# A nanobody against an Alcanivorax DNA-binding protein

The target is a DNA-binding protein from Alcanivorax.

Target sequence: MALLLKGNVLGYKKVARTNNKTGEVIEQHYVGIQVPKENGYDGEAITYDIRISKQLFSEGLAAHYEKFKGQEVYVPVFPSVWKGEKSAGINWFFSGDGKPKGVKA

Starting nanobody, numbered sequentially like the target: QVKLQESGGGLVQPGGSLRLSCASSVPISSLSTMGWYRQAPGKQRELVAGINSAGNIEYADSVKGRFTISRDDAKNTVFLQMNSLTTEDTAVYYCNADRLSYEGYSDYWGQGTQVTVSS

The predicted pose of the binder on its target:
Amino acid sequence: MALLLKGNVLGYKKVARTNNKTGEVIEQHYVGIQVPKENGYDGEAITYDIRISKQLFSEGLAAHYEKFKGQEVYVPVFPSVWKGEKSAGINWFFSGDGKPKGVKA
Amino acid sequence: QVKLQESGGGLVQPGGSLRLSCASSVPISSLSTMGWYRQAPGKQRELVAGINSAGNIEYADSVKGRFTISRDDAKNTVFLQMNSLTTEDTAVYYCNADRLSYEGYSDYWGQGTQVTVSS
Repeated sequence: MALLLKGNVLGYKKVARTNNKTGEVIEQHYVGIQVPKENGYDGEAITYDIRISKQLFSEGLAAHYEKFKGQEVYVPVFPSVWKGEKSAGINWFFSGDGKPKGVKA
Repeated sequence: QVKLQESGGGLVQPGGSLRLSCASSVPISSLSTMGWYRQAPGKQRELVAGINSAGNIEYADSVKGRFTISRDDAKNTVFLQMNSLTTEDTAVYYCNADRLSYEGYSDYWGQGTQVTVSS
């Protein structure tokens, strides 16, 4: 199942993360999508970090999204739920080829 | 169908200037990005400068400070002002535009205009 996230493209970022069990440092790649916060103050927004898979990164998806920085787009995404001992959350991933779609004129 | 037409290329001496123009058959406000790429013989096509509808501008490192991209929405035209030209800038320069629609992504290219920097 695929979902579309509508928001403004913030751009690409790279994050280094350490696996707490192995000590391995892994670089992870994201595109930030800014969405107005429901029931928020005027101008208040939240950011979704959409994770770029190794395959999509090698295909240039990060550079592709950089072209649309500041524009509102539809982003194809899917959620992946994770659950730890004290918390749970959602990692958002690009679905399909990950390429954005336009909003109406 | 979006049509892009470049003009302003030619022969110029090192240190000289040229201004390239790219006229669009549709309002450039309807396009998501516009920009200039170049390709020298035997080399890959490379981005020179880009401007998007949100005002974000990007330049290749090799042209920063020398080239300026701009747009004139009333004229449906994007410009590339090229100053302090060197022989390394000799290439065919292509206008490019991208459009995002609900159906997806499309890109459009002009025919290209030759820029030759030579004594």

Every structure here, and every gain or loss in binding, is a computational estimate rather than a measurement.

## CDR2 and the target's K67 to Q71 stretch

After the binder mutation N52T, predicted affinity for the target is lower. In the parent sequence, N52 of CDR2 hydrogen bonds to the backbone of target K67 and K69 and rests against target Q71. Threonine is shorter and branched, and may be unable to reproduce those bonds. The mutant has no reliable modelled pose, so N52 stays.

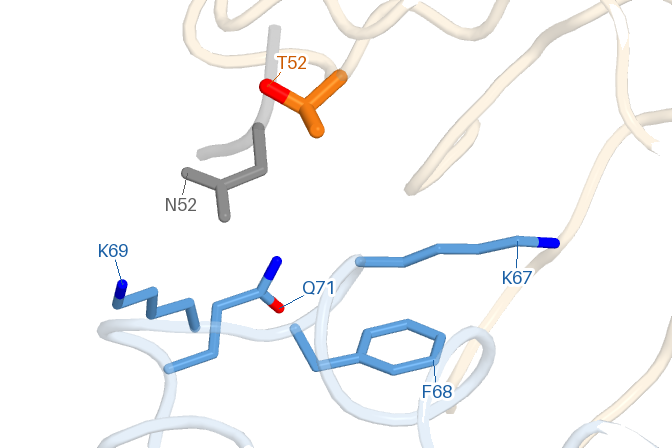
N52T beside target K67, F68, K69 and Q71, with the old side chain in gray, the new one in orange and target residues in blue. Only one of the repeated predictions is pictured each time, with dashes for its possible hydrogen bonds; the text follows the consensus of the predictions, so the two can differ.

The next mutant pairs N52Q with N56D, which weakens predicted affinity. Glutamine keeps the amide but carries it one carbon farther out, while aspartate adds a charge where binder N56 only brushes target E66 and K69. A misplaced amide or repulsion from E66 could be responsible, but the effects cannot be separated and the binding geometry is uncertain.

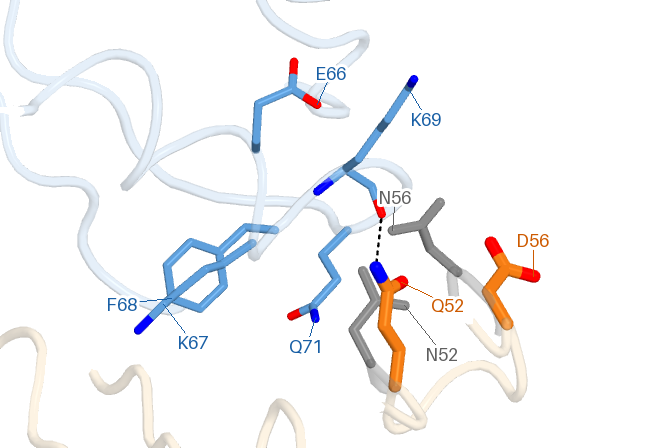
N52Q and N56D with target E66, K67, K69 and Q71.

Grafting N52S onto the parent sequence loosens its predicted grip, again without a dependable pose. Serine is small, so crowding is an unlikely explanation. These mutants together suggest that bonding to the target backbone here takes both asparagine's amide and its particular reach.

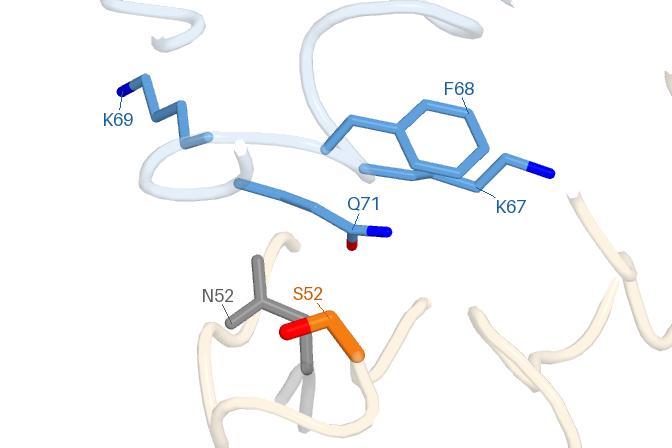
N52S near target K67, F68, K69 and Q71.

## CDR3 and the target's C-terminal loop

The complex formed by the binder bearing L100D is likely looser than the parent complex. Binder L100, in CDR3, lies against target F68 and P100, both of which offer nonpolar surface. The mutant cannot be placed with confidence, but burying a carboxylate there would probably cost hydration without supplying a partner for the charge.

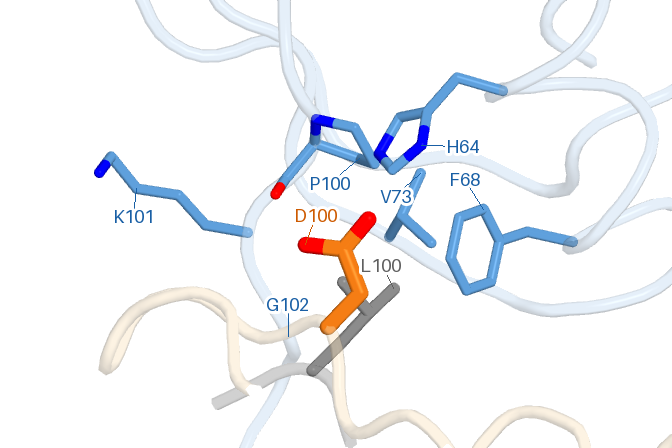
L100D overlaid on the parent's pose, near target F68, V73, P100 and G102.

Predicted affinity following G104S increases greatly relative to the parent sequence. Binder G104 only grazes target K101, whereas S104 forms a backbone-to-backbone hydrogen bond with target G102. Binder L100 also gains packing against target K101 and G102, and binder Y102 against target K104. Since the new bond does not use the serine hydroxyl, the benefit may come from restraining a flexible loop in a useful shape. This mutant becomes the parent sequence.

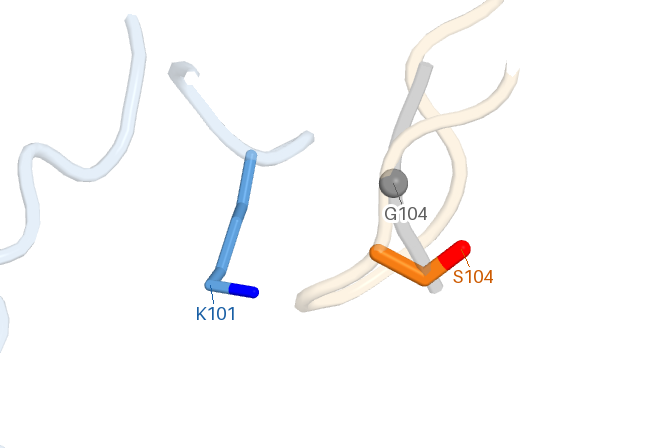
G104S beside target K101.

After N52H and E103K together, predicted affinity is much lower, and no trustworthy pose emerges. Histidine replaces the CDR2 amide with a larger ring. Binder E103 packs against target L4 and Y74 and shares a backbone hydrogen bond with target G102, and lysine reverses its charge near a lysine-rich target loop. Either mutation could account for the loss.

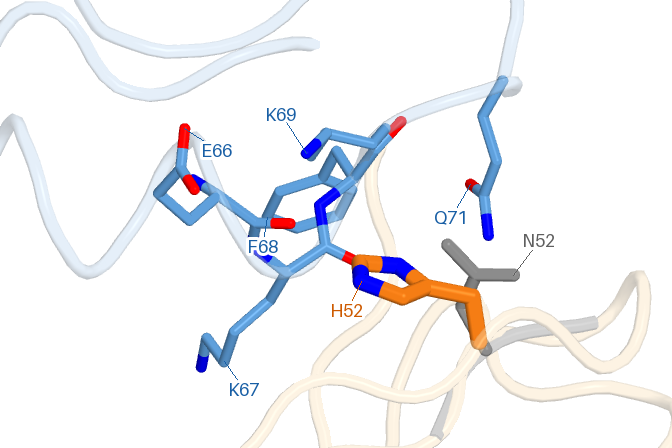
N52H overlaid on the parent's pose, with target K67, K69 and Q71.

The mutation L100Y sharply weakens predicted affinity. In this parent, binder L100 nestles among target F68, V73, K101 and G102. Tyrosine offers plenty of nonpolar surface, but its long, rigid ring may not fit where leucine does. With no convincing model of the mutant complex, that remains an inference.

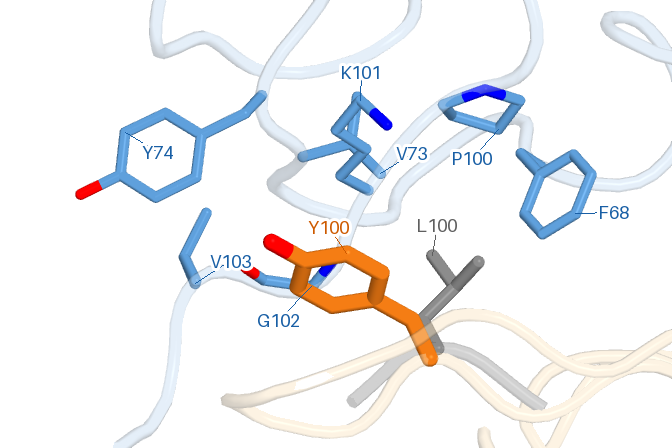
L100Y overlaid on the parent's pose, among target F68, V73, K101 and G102.

## Side-chain packing along CDR2 and CDR3

Grafting A54L onto the parent sequence improves its predicted grip. Binder A54, in CDR2, touches target G70, and leucine keeps that contact while extending to target Q71. Glycine has no side chain, which plausibly leaves room for a larger neighbour. Elsewhere, the binder's framework residue L47 now meets target A63, and binder E58 packs against target K69. A54L is carried forward alongside G104S.

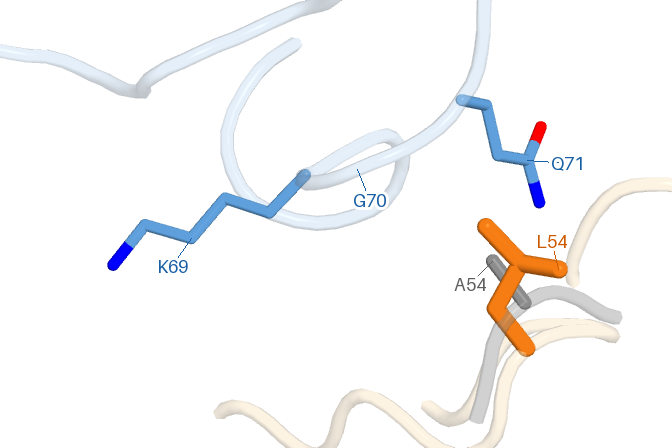
A54L with target K69, G70 and Q71.

With E103L, the complex is likely much looser than the parent's. Leucine might seem a natural partner for target L4 and Y74, which binder E103 lies against, yet the mutant has no credible pose. Packing alone does not explain this. The glutamate's charge may be useful near the target's lysines, although no salt bridge is seen for it.

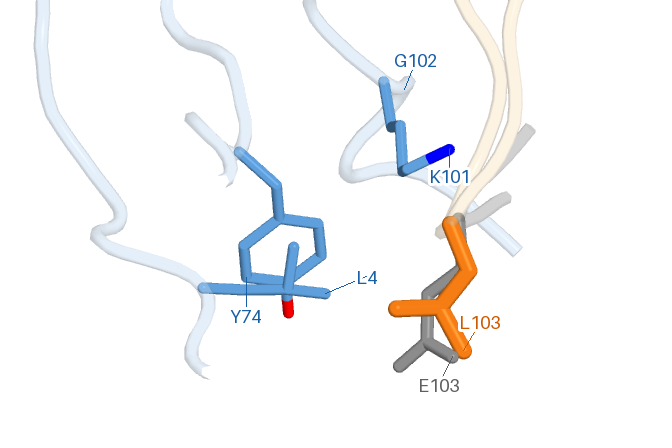
E103L overlaid on the parent's pose, near target L4, Y74, K101 and G102.

Predicted affinity following L100V decreases steeply, and the binder's placement becomes uncertain. The parent's L100 contacts target F68, P100, K101 and G102. Valine is also hydrophobic, but it is shorter and branches next to the backbone, so it may fail to span this surface. Shape appears to matter as well as nonpolar character.

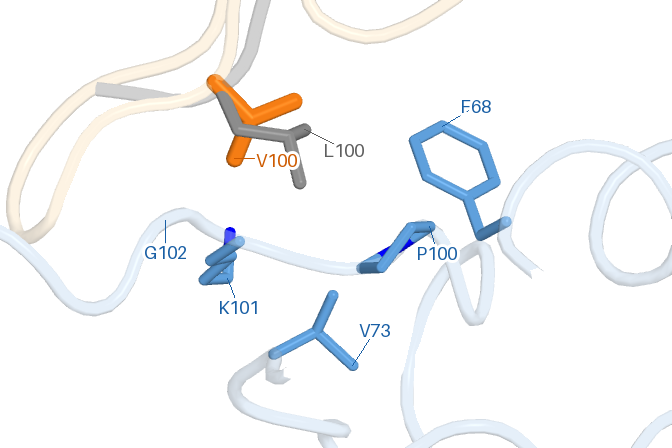
L100V overlaid on the parent's pose, with target F68, P100, K101 and G102.

After N56Y, the modelled affinity is lower. Tyrosine packs against target K69, as binder N56 does, but nearby binder E58 loses both its packing and its salt bridge with that lysine. The ring seems to disturb a neighbour's interactions without gaining a new partner of its own, so N56 is retained.

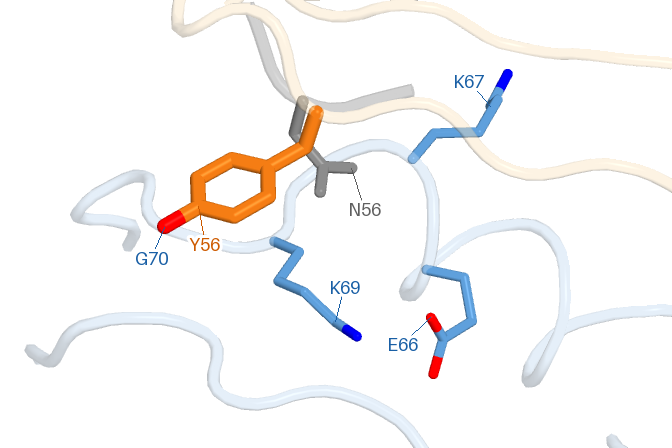
N56Y near target E66, K67, K69 and G70.

Combining L100N with Y105N greatly weakens predicted affinity and leaves no well-defined pose. Binder L100 covers the patch around target F68, while binder Y105 leans on target H64 and K99. Small polar amides would probably give up packing at both sites, though this mutant cannot show how much each contributes.

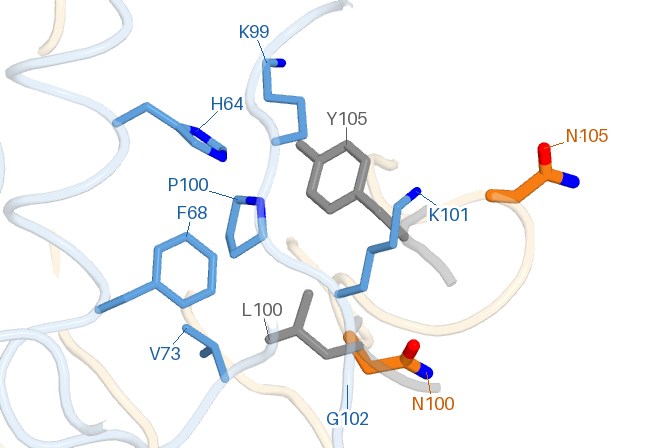
L100N and Y105N overlaid on the parent's pose, with target H64, F68, K99 and P100.

Grafting L100V and Y102F onto the parent sequence loosens its predicted grip considerably, with no reliable pose. Binder Y102 shares a backbone hydrogen bond with target K104 and packs against K104 and A105. Phenylalanine could in principle do both. Because L100V alone already causes a large predicted loss, this mutant says little about the tyrosine hydroxyl.

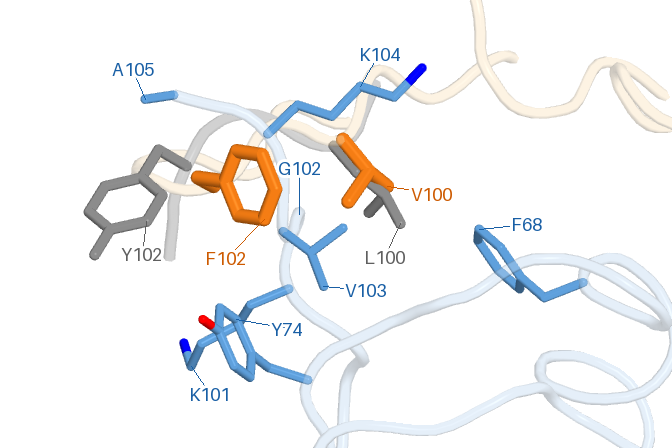
L100V and Y102F overlaid on the parent's pose, with target F68, G102, K104 and A105.

The complex bearing L100E is likely far looser than the parent complex, and its geometry is unresolved. Glutamate reaches farther than aspartate, and target K101 is close by, but a nearby lysine does not guarantee a salt bridge. As with L100D, the probable cost is putting a charge where leucine covers target F68 and P100.

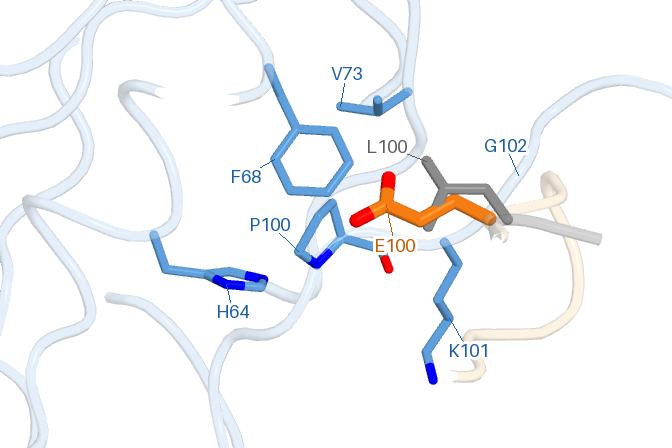
L100E overlaid on the parent's pose, near target F68, P100, K101 and G102.

## CDR1 and the contacts around the target helix

Predicted affinity following S32G decreases markedly, and the binder has no dependable pose. Binder S32, in CDR1, hydrogen bonds through its backbone to target Q71. Glycine retains those backbone atoms, so the contact itself does not explain the loss. Extra flexibility may make the loop less likely to present them correctly.

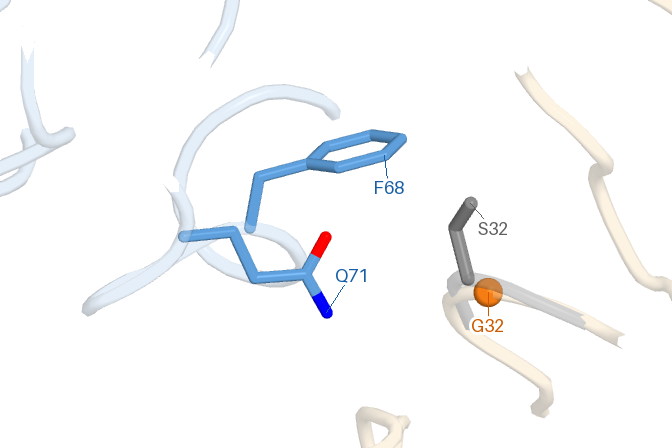
S32G overlaid on the parent's pose, beside target F68 and Q71.

After S32Y and N56K, predicted affinity is much lower, again without a secure placement. Tyrosine could crowd the backbone bond from binder position 32 to target Q71, while lysine puts a positive charge where binder N56 rests on target K69. Neither explanation is isolated, although both replacements tried at position 32 are consistent with serine helping to hold the loop's shape.

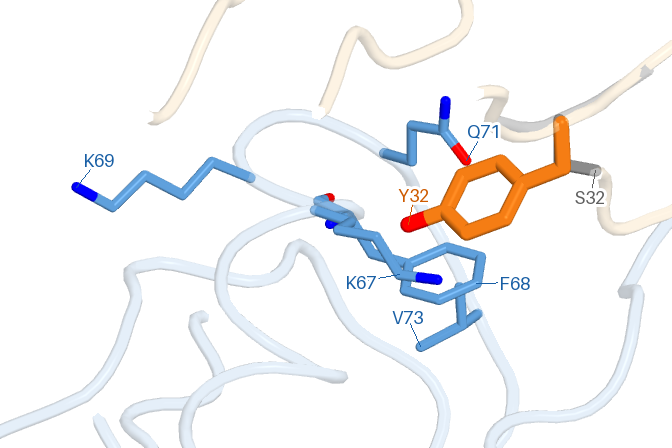
S32Y overlaid on the parent's pose, near target K67, F68, Q71 and V73.

The pair E58F and S101G improves predicted affinity. Binder E58 forms a salt bridge with target K69 but also sits against the like charge of target E66. Phenylalanine gives up the bridge, removes the repulsion and still packs on E66. In CDR3, binder G101 keeps the backbone hydrogen bond that S101 makes with target G102. Charge relief or a more accommodating loop could explain the gain, so neither mutation takes the credit alone. Both enter the parent sequence.

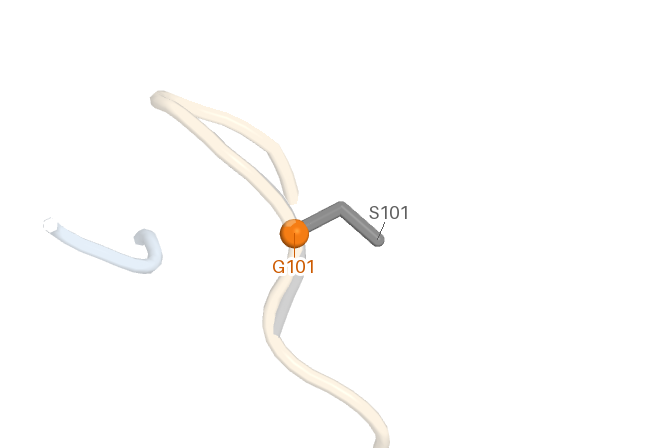
S101G, with no target residue close enough to be drawn.

Grafting L100H onto this parent loosens its predicted grip. Histidine keeps leucine's contacts with target F68, P100, K101 and G102, and adds hydrogen bonds to the backbone of P100 and G102. Meanwhile, binder Y105 gains a hydrogen bond to target D97 and loses its packing on target H64. Added hydrogen bonds need not help: they may fail to repay the cost of stripping water from a polar ring, or the loss of packing nearby.

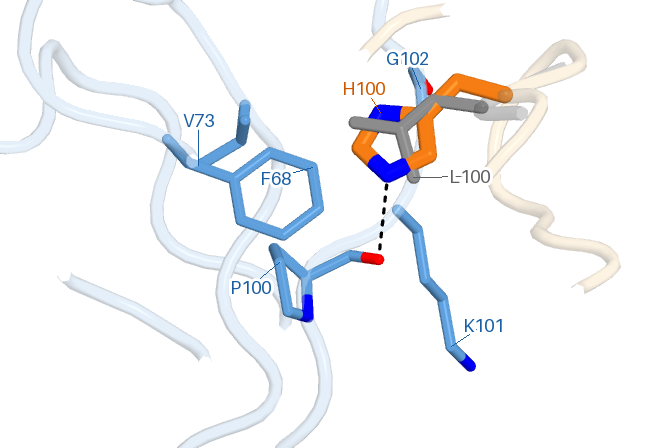
L100H among target F68, V73, P100, K101 and G102.

With T33P and D98E, the complex is likely much looser than the parent's, and no reliable pose is found. Binder T33 packs against target K67 and F68, while binder D98 forms a salt bridge with K67 and also touches F68. Proline could distort CDR1, and glutamate's extra carbon could misplace the charge, but their contributions cannot be told apart.

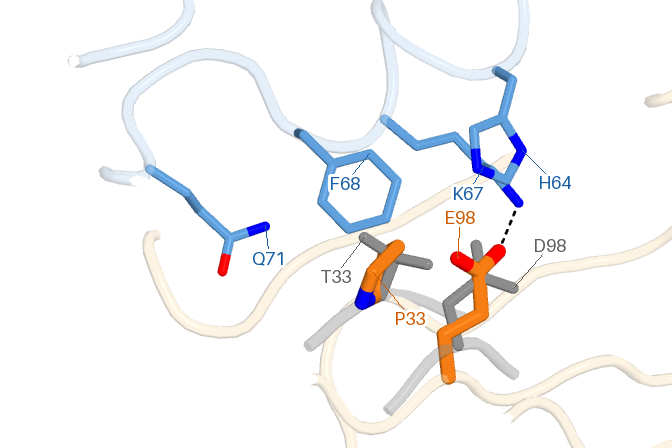
T33P and D98E overlaid on the parent's pose, with target H64, K67, F68 and Q71.

## The interface as a whole

The best design carries A54L, E58F, S101G and G104S. It is predicted to bind far better than the starting nanobody, and its interface is modelled with confidence.

Final sequence: QVKLQESGGGLVQPGGSLRLSCASSVPISSLSTMGWYRQAPGKQRELVAGINSLGNIFYADSVKGRFTISRDDAKNTVFLQMNSLTTEDTAVYYCNADRLGYESYSDYWGQGTQVTVSS

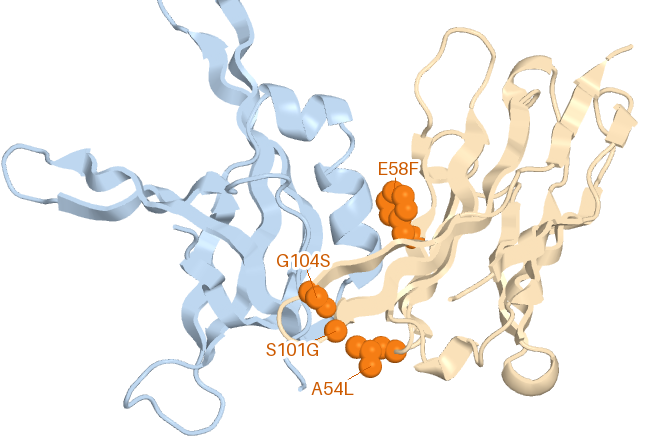
The final complex, with the target in pale blue, the binder in pale orange and side chains that differ from the start as orange spheres.

Around the target's K67 to Q71 stretch, the predictions favor precisely placed polar groups. Binder N52 bonds to the backbone of target K67 and K69, and binder S32 and S53 bond to target Q71. The target's K67 also engages the charge of binder D98 and hydrogen bonds with binder Y37 and N96, though these last two positions are untested. At the edge of this region, leucine at binder position 54 suits target G70 and Q71, and phenylalanine at 58 sits on target E66, with its benefit seen only alongside S101G.

Along the target's C-terminal loop, the predictions favor backbone pairing anchored by a well-fitted hydrophobic side chain. Binder G101, E103 and S104 bond to target G102, and binder Y102 to target K104, with serine clearly preferred to glycine at binder position 104. Binder L100 bridges target F68 and this loop, and no replacement tried matches it. Binder E103 is worth keeping beside target L4 and Y74, as is Y105 against target H64 and K99.

The changes the predictions argue against are charged, polar, shorter or bulkier residues at binder position 100, departures from asparagine at 52, glycine at 32, tyrosine at 56 and leucine at 103.